# Fitting an antibody to a CAP domain surface

How does an antibody grip a surface of helices and loops where arginines, serines and a glutamate lie among small nonpolar side chains? Polar groups need partners to replace the water they lose, while nonpolar ones need a close fit. That is the problem posed by this site on a CAP domain-containing protein from a Microthrixaceae bacterium.

Target sequence: MKTRAKTLLLVPVLAFLLAGCEGGEFARSIQLTNQYREAHGVHVVLNNATLQAKAQNWAEVLAAEGRLVHSNLAEGAGGGWHALGENLAMASSIDEAQQLFVNSPSHRRTLVSSRYNQVGVGVATRGGRYYVVQVFGG

Starting antibody Fv: VH: EVQLVESGGGLVQPGGSLRLSCEASEIDFSKHGYNWVRQAPGKGLEWVSIINRVNETNYADSVKGRFTISRDNSKNTMYLQMNSLRAEDTAVYYCARREGVDRFDFWGQGTLVTVSS VL: QSVLTQPPSVSAAPGQKVTISCSGSSSNSDLGDVSWYQQLPGTAPKLLIYDDDERHSGIPDRFSGSKSGTSATLGITGLQTGDEADYYCGTTDFSTETFVFGGGTKLTVL

The two are predicted to dock like this:
Amino acid sequence: MKTRAKTLLLVPVLAFLLAGCEGGEFARSIQLTNQYREAHGVHVVLNNATLQAKAQNWAEVLAAEGRLVHSNLAEGAGGGWHALGENLAMASSIDEAQQLFVNSPSHRRTLVSSRYNQVGVGVATRGGRYYVVQVFGG
Amino acid sequence: EVQLVESGGGLVQPGGSLRLSCEASEIDFSKHGYNWVRQAPGKGLEWVSIINRVNETNYADSVKGRFTISRDNSKNTMYLQMNSLRAEDTAVYYCARREGVDRFDFWGQGTLVTVSS
Amino acid sequence: QSVLTQPPSVSAAPGQKVTISCSGSSSNSDLGDVSWYQQLPGTAPKLLIYDDDERHSGIPDRFSGSKSGTSATLGITGLQTGDEADYYCGTTDFSTETFVFGGGTKLTVL
């Protein structure tokens, strides 16, 4: 009984860590964001590890709660930012999440703001839905 | 070093049509968005239309359904087809390059459109 | 219906400072960063300021921009007679994806 319980805990934790982040999904979100920015004559945003960690933690909170609510932008973003911004979506794919951002005036303003030069994206899943968080910094 | 030159202005009767051209002297025309901005005599600037580098377009409400913006990247030229012209469309029409969302960094000298019977 | 309100005119003596305001509706949070344009008599507009406070290349540092909330300001110091012109603010309205200019301000240098 003790040996079986320890084995089960180790296997689920390791599998979660290995499967917890689909790297192609947040990279796709950044790619689509930069395609949109370039189409509108705005410089690209580069991945920032601190913003990515913040965005990932928040995506996991949203997925656990099953709803969209903005984070405290300063929390977990690190210091030295003159501007911070955040976009949230729940969608069936990364491409759908991006379309939701493009179709919302406030999200669109964040996507093309020249005040940002860095971004972090988090992606979490619940019930076949993606929770996508973009945190922008400049 | 970017030069924009408008042409095609003139006198036209109400209900008539006119096509404006804006020729750009820049190597990277296909990589930029272009706009029409007009100014009625003695009045302020009024944004009219945009075409971005992926051919997405938008229009001011005052011209929607009557004006059509287009571009031909092989000729470094943007166009404004103006139909169903009204007296209130009388203005100098400028073409302008837009970078980002608010940076109209290069302007042509304008071409005058007069709509009068 | 987004509106940018500017004073119709301002005046000051050579060497002085002037400011020109540009105010959007406080109920419209979908307006973007503000840009400023100078139009000398009989000429096309020229970009001065974009992104609220960034000077365009070649614009002297006596021209400055700022924004607080929905209110933007163009500042001009060391006024010269050559600064006599019409000045326009502009912004994107993200709710309609259109661009809006203010009504313009005539600067007279006495």

All structures and binding outcomes here are computed; none has been measured. Binder residues carry H: or L: for the heavy or light chain, target residues have no prefix, and numbering is sequential along each chain.

In the starting design, which is the first running best, H:Arg53 and H:Val54 meet the helix carrying Glu38 and Ala39, and H:Val101 rests on Val112. L:Phe94 lies across Pro105, Arg108, Arg109 and Val112. L:Glu97 forms a salt bridge with Arg108, as L:Asp33 and L:Asp52 do with Arg115.

## Step 1: H:N52F + L:D51Y

True or false: H:N52F + L:D51Y would cost the binder some of its predicted binding.

True, a great deal. H:Asn52 only grazes Ala39 and His40, while L:Asp51 hydrogen-bonds to Ser114. The aromatic replacements may be too bulky, but the variant cannot be placed reliably on the target, so its contacts offer no explanation. The starting design stays.

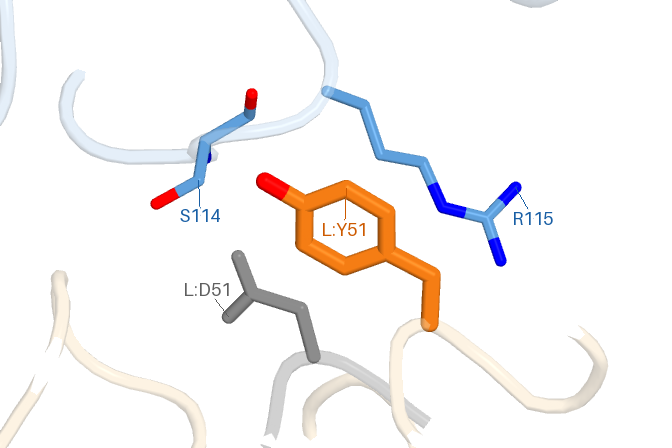
L:D51Y near Ser114 and Arg115, with the old side chain gray, the new one orange and target residues blue. The close-ups each come from a single predicted structure, whose polar contacts are dashed; some don't hold up in repeat predictions, and the text doesn't count them.

## Step 2: H:R53D + L:S95N

Determine whether predicted binding rises after H:R53D + L:S95N.

No, it falls sharply, and no dependable complex emerges. In the running best, H:Arg53 in CDR-H2 hydrogen-bonds to the Glu38 backbone and presses against Glu38 and Ala39, while L:Ser95 in CDR-L3 brushes Pro105. An aspartate might be repelled by Glu38, although the light-chain change could also contribute. Neither is kept.

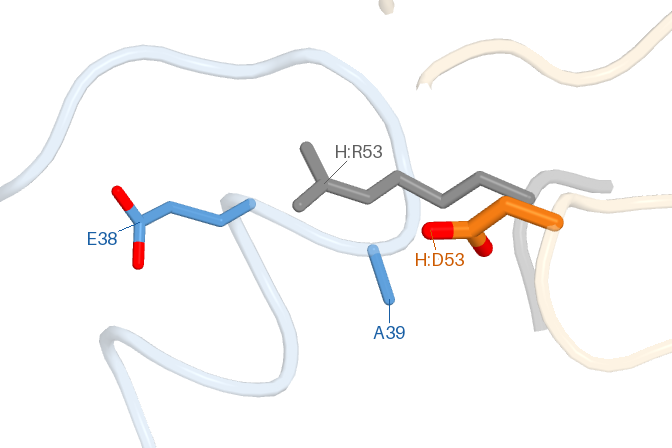
H:R53D near Glu38 and Ala39, with the variant laid onto the earlier design's pose.

## Step 3: H:R53F + L:S95A

If we introduce H:R53F + L:S95A, should we expect the binder to improve?

No, expect a steep decline. Phenylalanine offers a rigid ring with no donor for the Glu38 backbone, and alanine removes the hydroxyl near Pro105. With the binding geometry again uncertain, the cause remains open, and the pair is dropped.

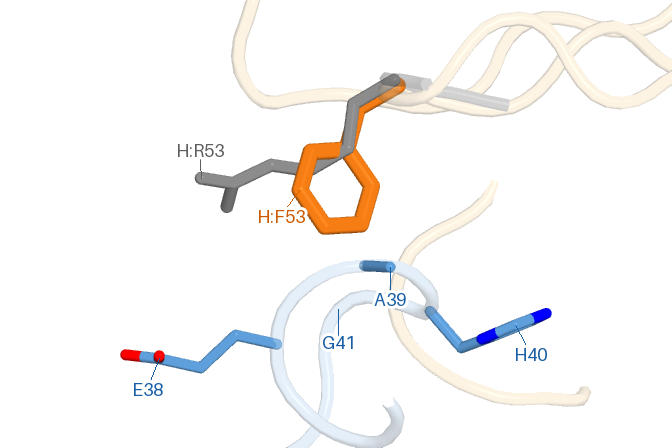
H:R53F near Glu38, Ala39 and His40, with the variant laid onto the earlier design's pose.

## Step 4: H:R53I + L:S95K

In choosing designs to keep, should we expect H:R53I + L:S95K to bind worse than the running best?

No, predicted binding is about the same. H:Ile53 gives up the hydrogen bond to Glu38 but still sits against Ala39, and L:Lys95 only skims Pro105 and Arg108. That hydrogen bond therefore seems dispensable, at least in this pairing. With no gain, the starting design remains the running best.

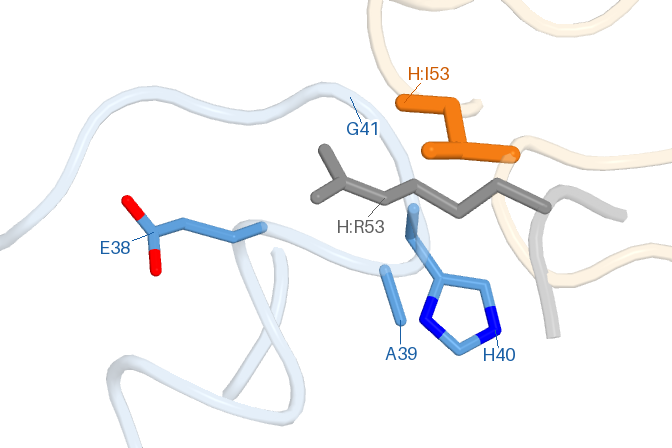
H:R53I near Glu38, Ala39, His40 and Gly41.

## Step 5: L:D51S + L:F94W

Can you tell whether L:D51S + L:F94W damages the interface?

Yes, predicted binding suffers badly. Serine removes the carboxylate that bonds to Ser114, and tryptophan enlarges the ring lying between Pro105 and Val112. Either could disturb the fit, but no trustworthy arrangement of the complex is found to distinguish them. Both are discarded.

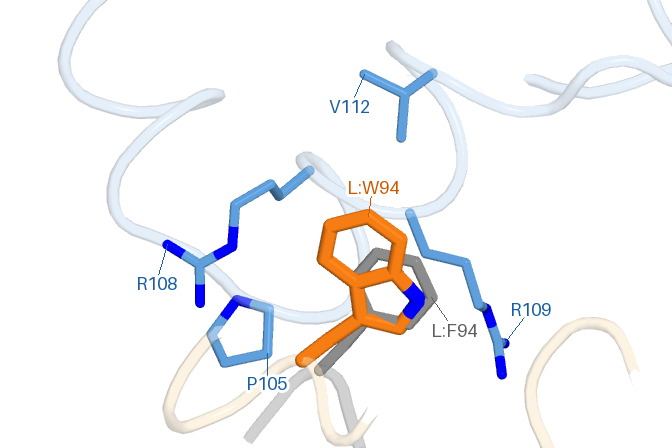
L:F94W near Pro105, Arg108, Arg109 and Val112.

## Step 6: H:G100L + L:G32Y

True or false: H:G100L + L:G32Y would weaken predicted binding.

True, and severely. H:Gly100 in CDR-H3 makes a backbone-to-backbone hydrogen bond with Gly41, and L:Gly32 lies at the edge of Arg109. Glycine permits close approaches and unusual backbone angles that large residues may prevent. This is only an inference, since the variant finds no convincing position on the target. Both glycines stay.

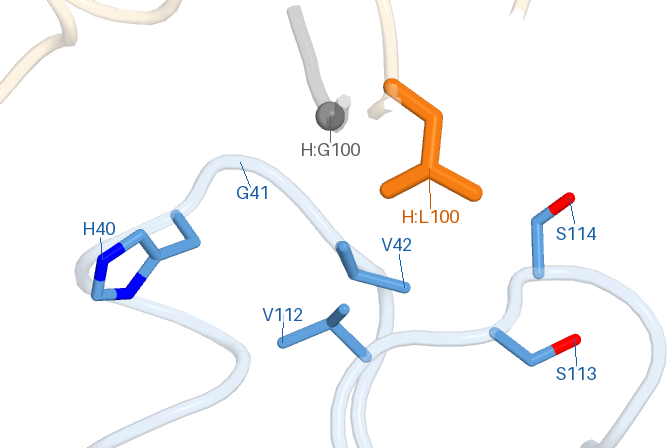
H:G100L near His40, Gly41, Val42 and Val112 to Ser114.

## Step 7: L:G32Q + L:F94W

Determine whether L:G32Q + L:F94W raises predicted binding.

No, it drops far below the running best. L:Gln32 leans more firmly on Arg109 than glycine does, and L:Trp94 keeps the phenylalanine's partners, including its backbone hydrogen bond to Arg108. L:Glu97 gains a hydrogen bond to Tyr36, while L:Ser29 loses its backbone bond to Arg109. These contacts do not account for so large a decline. The pair is set aside.

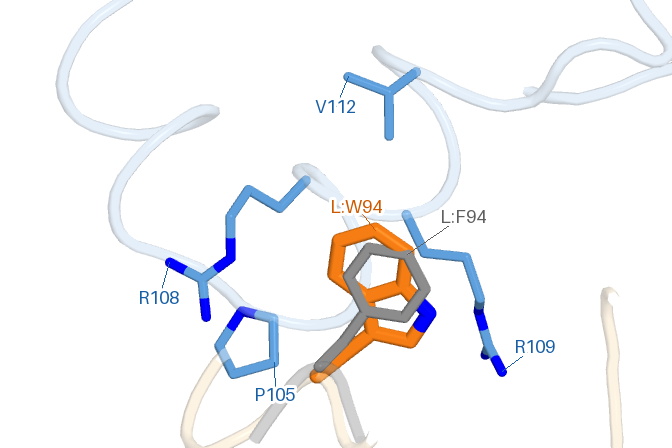
L:F94W among Pro105, Arg108, Arg109 and Val112.

## Step 8: L:D30G + L:S95P

Should we expect an improvement from L:D30G + L:S95P?

No, expect much weaker binding. L:Asp30 in CDR-L1 lightly touches Pro105, Ser106 and Arg109, whereas glycine holds no lasting contact. L:Pro95 does settle against Pro105, but L:Lys67 now lies near Arg109 and Arg115. Removing an acid and bringing positive charges together may outweigh the added packing. The running best is unchanged.

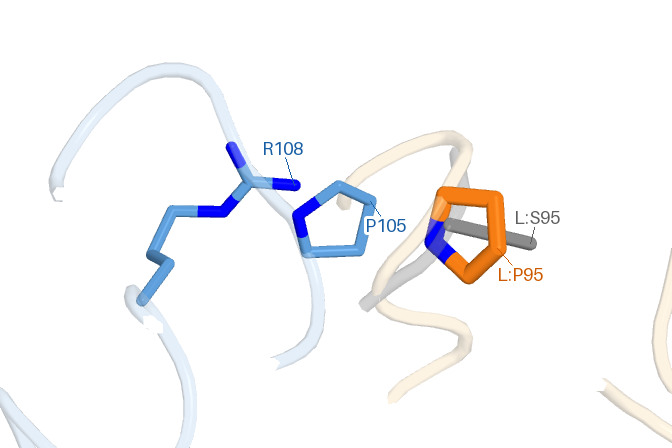
L:S95P near Pro105 and Arg108.

## Step 9: H:V101Y + L:D51N

In choosing designs to keep, should we expect H:V101Y + L:D51N to bind worse than the running best?

No, it is predicted to bind far better. Where valine reaches only Val112, H:Tyr101 spans Val112 and His40, linking separate stretches of the target. L:Asn51 in CDR-L2 preserves the hydrogen bond to Ser114 and adds packing against Arg115. Elsewhere, H:Glu56 gains a hydrogen bond to His40 and L:Asp33 to Ser113, although H:Arg53 stops packing against Glu38.

The broad ring plausibly fills space that valine leaves open, while the neutral amide may ease the crowding of negative charge beside L:Asp52 and L:Asp53. Their shares cannot be separated here. Both substitutions enter the new running best.

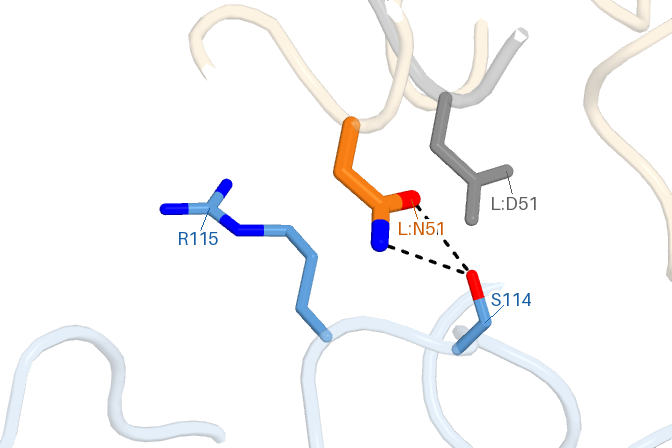
L:D51N near Ser114 and Arg115.

## Step 10: H:R53N + H:G100Y

Can you tell whether H:R53N + H:G100Y harms the interface?

Yes, predicted binding is far poorer. H:Asn53 retains the hydrogen bond to the Glu38 backbone but loses the packing on Ala39. H:Tyr100 presses on Val42 and Ser114, where glycine now only skirts His40, Gly41 and Val42. The hydrogen bonds from H:Glu56 to His40 and from L:Ser29 to Arg109 disappear, suggesting that the new ring may shift its surroundings. The step 9 design stands.

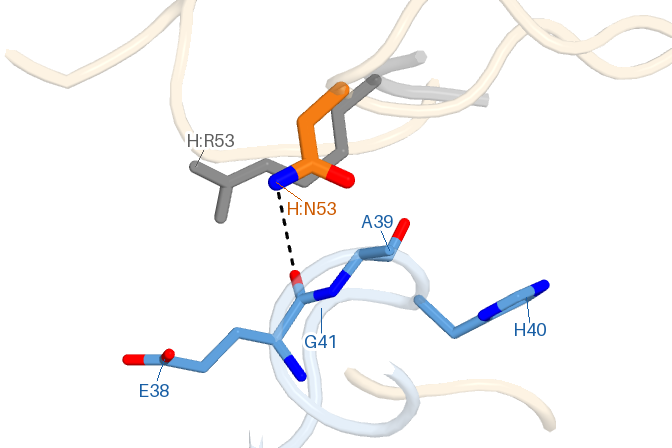
H:R53N near Glu38, Ala39, His40 and Gly41.

## Step 11: H:Y101V + L:D52Y

True or false: H:Y101V + L:D52Y would cost the binder predicted binding.

True, and the loss is large. The restored H:Val101 touches both His40 and Val112 in this model, but L:Tyr52 gives up the salt bridge to Arg115 and finds no stable partner. H:Glu56 loses its bond to His40, and L:Asp33 loses its bond to Ser113 and its packing on Arg115. The smaller side chain and the missing charge probably both matter, though neither is tested alone. Neither change is kept.

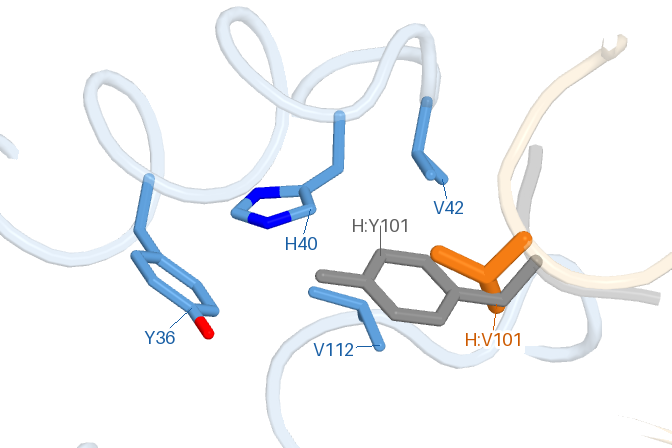
H:Y101V near Tyr36, His40, Val42 and Val112.

## Step 12: H:V54I + L:D30V

Determine whether predicted binding rises after H:V54I + L:D30V.

Yes, it rises. H:Ile54 covers Ala39 as valine does, with a slightly larger side chain. L:Asp30 packs only against Pro105 in the running best, whereas L:Val30 extends that contact to Ser106 and Arg109. The backbone hydrogen bond from L:Ser29 to Arg109 is lost, evidently at a tolerable cost.

Valine may suit the proline ring and the arginine's hydrocarbon stem better than a carboxylate does. Together with step 8, this suggests that the position benefits from some bulk and need not be acidic. The pair shares the credit and is carried into the new running best.

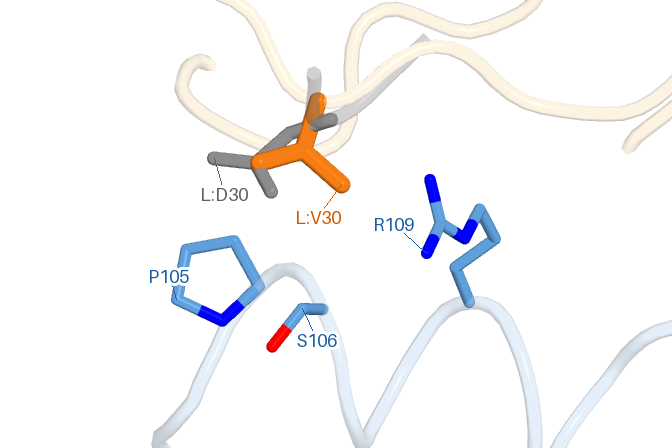
L:D30V near Pro105, Ser106 and Arg109.

## Step 13: H:Y101I + L:L31I

If we introduce H:Y101I + L:L31I, should we expect a better binder?

No, expect a major decline. H:Ile101 keeps Val112 but loses His40, while L:Ile31 preserves leucine's backbone hydrogen bond to Arg109. H:Gly100 regains its bond with Gly41, but those from H:Glu56 to His40 and from H:Arg103 to Ser114 vanish. Losing tyrosine is the likelier cause, since valine here also accompanies a loss of the H:Glu56 bond. The step 12 design stays.

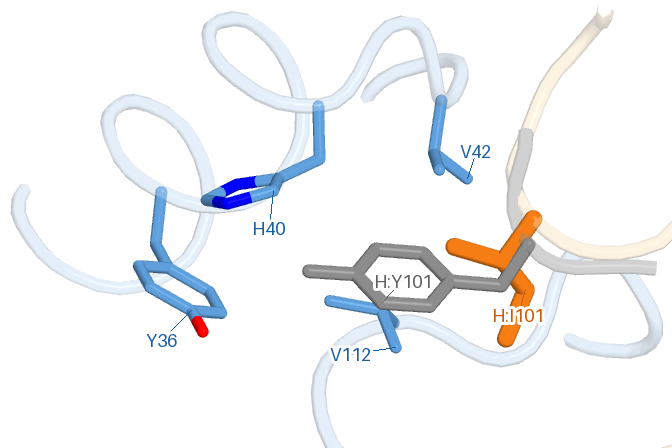
H:Y101I near Tyr36, His40, Val42 and Val112.

## Step 14: H:Y101H + L:F94G

In choosing designs to keep, should we expect H:Y101H + L:F94G to bind worse than the running best?

Yes, far worse, and the modelled complex is unreliable. Histidine offers His40 and Val112 a smaller, more polar ring, while glycine strips away the side chain that covers Pro105, Arg108, Arg109 and Val112. Losing that broad contact could be enough, so histidine cannot be judged separately. Neither is adopted.

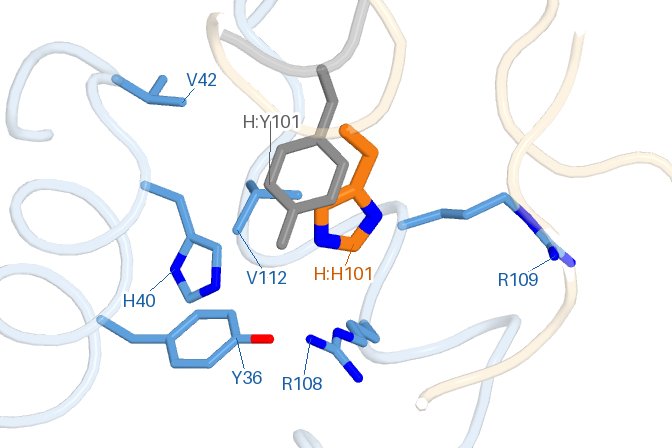
H:Y101H near Tyr36, His40, Val42, Arg108, Arg109 and Val112.

## What this target wants

The best design overall comes from step 12 and carries H:V54I + H:V101Y + L:D30V + L:D51N. It has a confidently modelled interface and is predicted to bind far better than the start.

Final sequence: VH: EVQLVESGGGLVQPGGSLRLSCEASEIDFSKHGYNWVRQAPGKGLEWVSIINRINETNYADSVKGRFTISRDNSKNTMYLQMNSLRAEDTAVYYCARREGYDRFDFWGQGTLVTVSS VL: QSVLTQPPSVSAAPGQKVTISCSGSSSNSVLGDVSWYQQLPGTAPKLLIYNDDERHSGIPDRFSGSKSGTSATLGITGLQTGDEADYYCGTTDFSTETFVFGGGTKLTVL

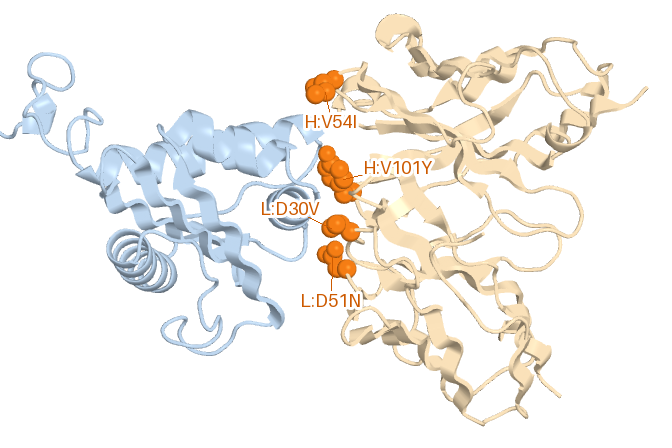
The final complex, with the target pale blue, the binder pale orange and side chains that differ from the start as orange spheres.

The predictions favor an aromatic core, with H:Tyr101 spanning His40 and Val112 and L:Phe94 covering the helix from Pro105 to Val112. Branched nonpolar residues flank it: H:Ile54 on Ala39 and L:Val30 against Pro105, Ser106 and Arg109. H:Arg53 also covers Ala39, a role isoleucine can apparently fill.

Around this core, they favor acids facing the arginines, with L:Glu97 at Arg108 and L:Asp52 and L:Asp53 at Arg115. A neutral amide, L:Asn51, engages Ser114 and Arg115. Further hydrogen bonds join H:Glu56 to His40, H:Arg103 to Ser114, L:Asp33 to Ser113 and L:Asp53 to His82.

They disfavor bulk in place of H:Gly100 or L:Gly32, tryptophan or glycine at L:94, smaller residues in place of H:Tyr101, and loss of the L:Asp52 salt bridge. Every substitution is tested with a partner, so these preferences for single positions remain inferences.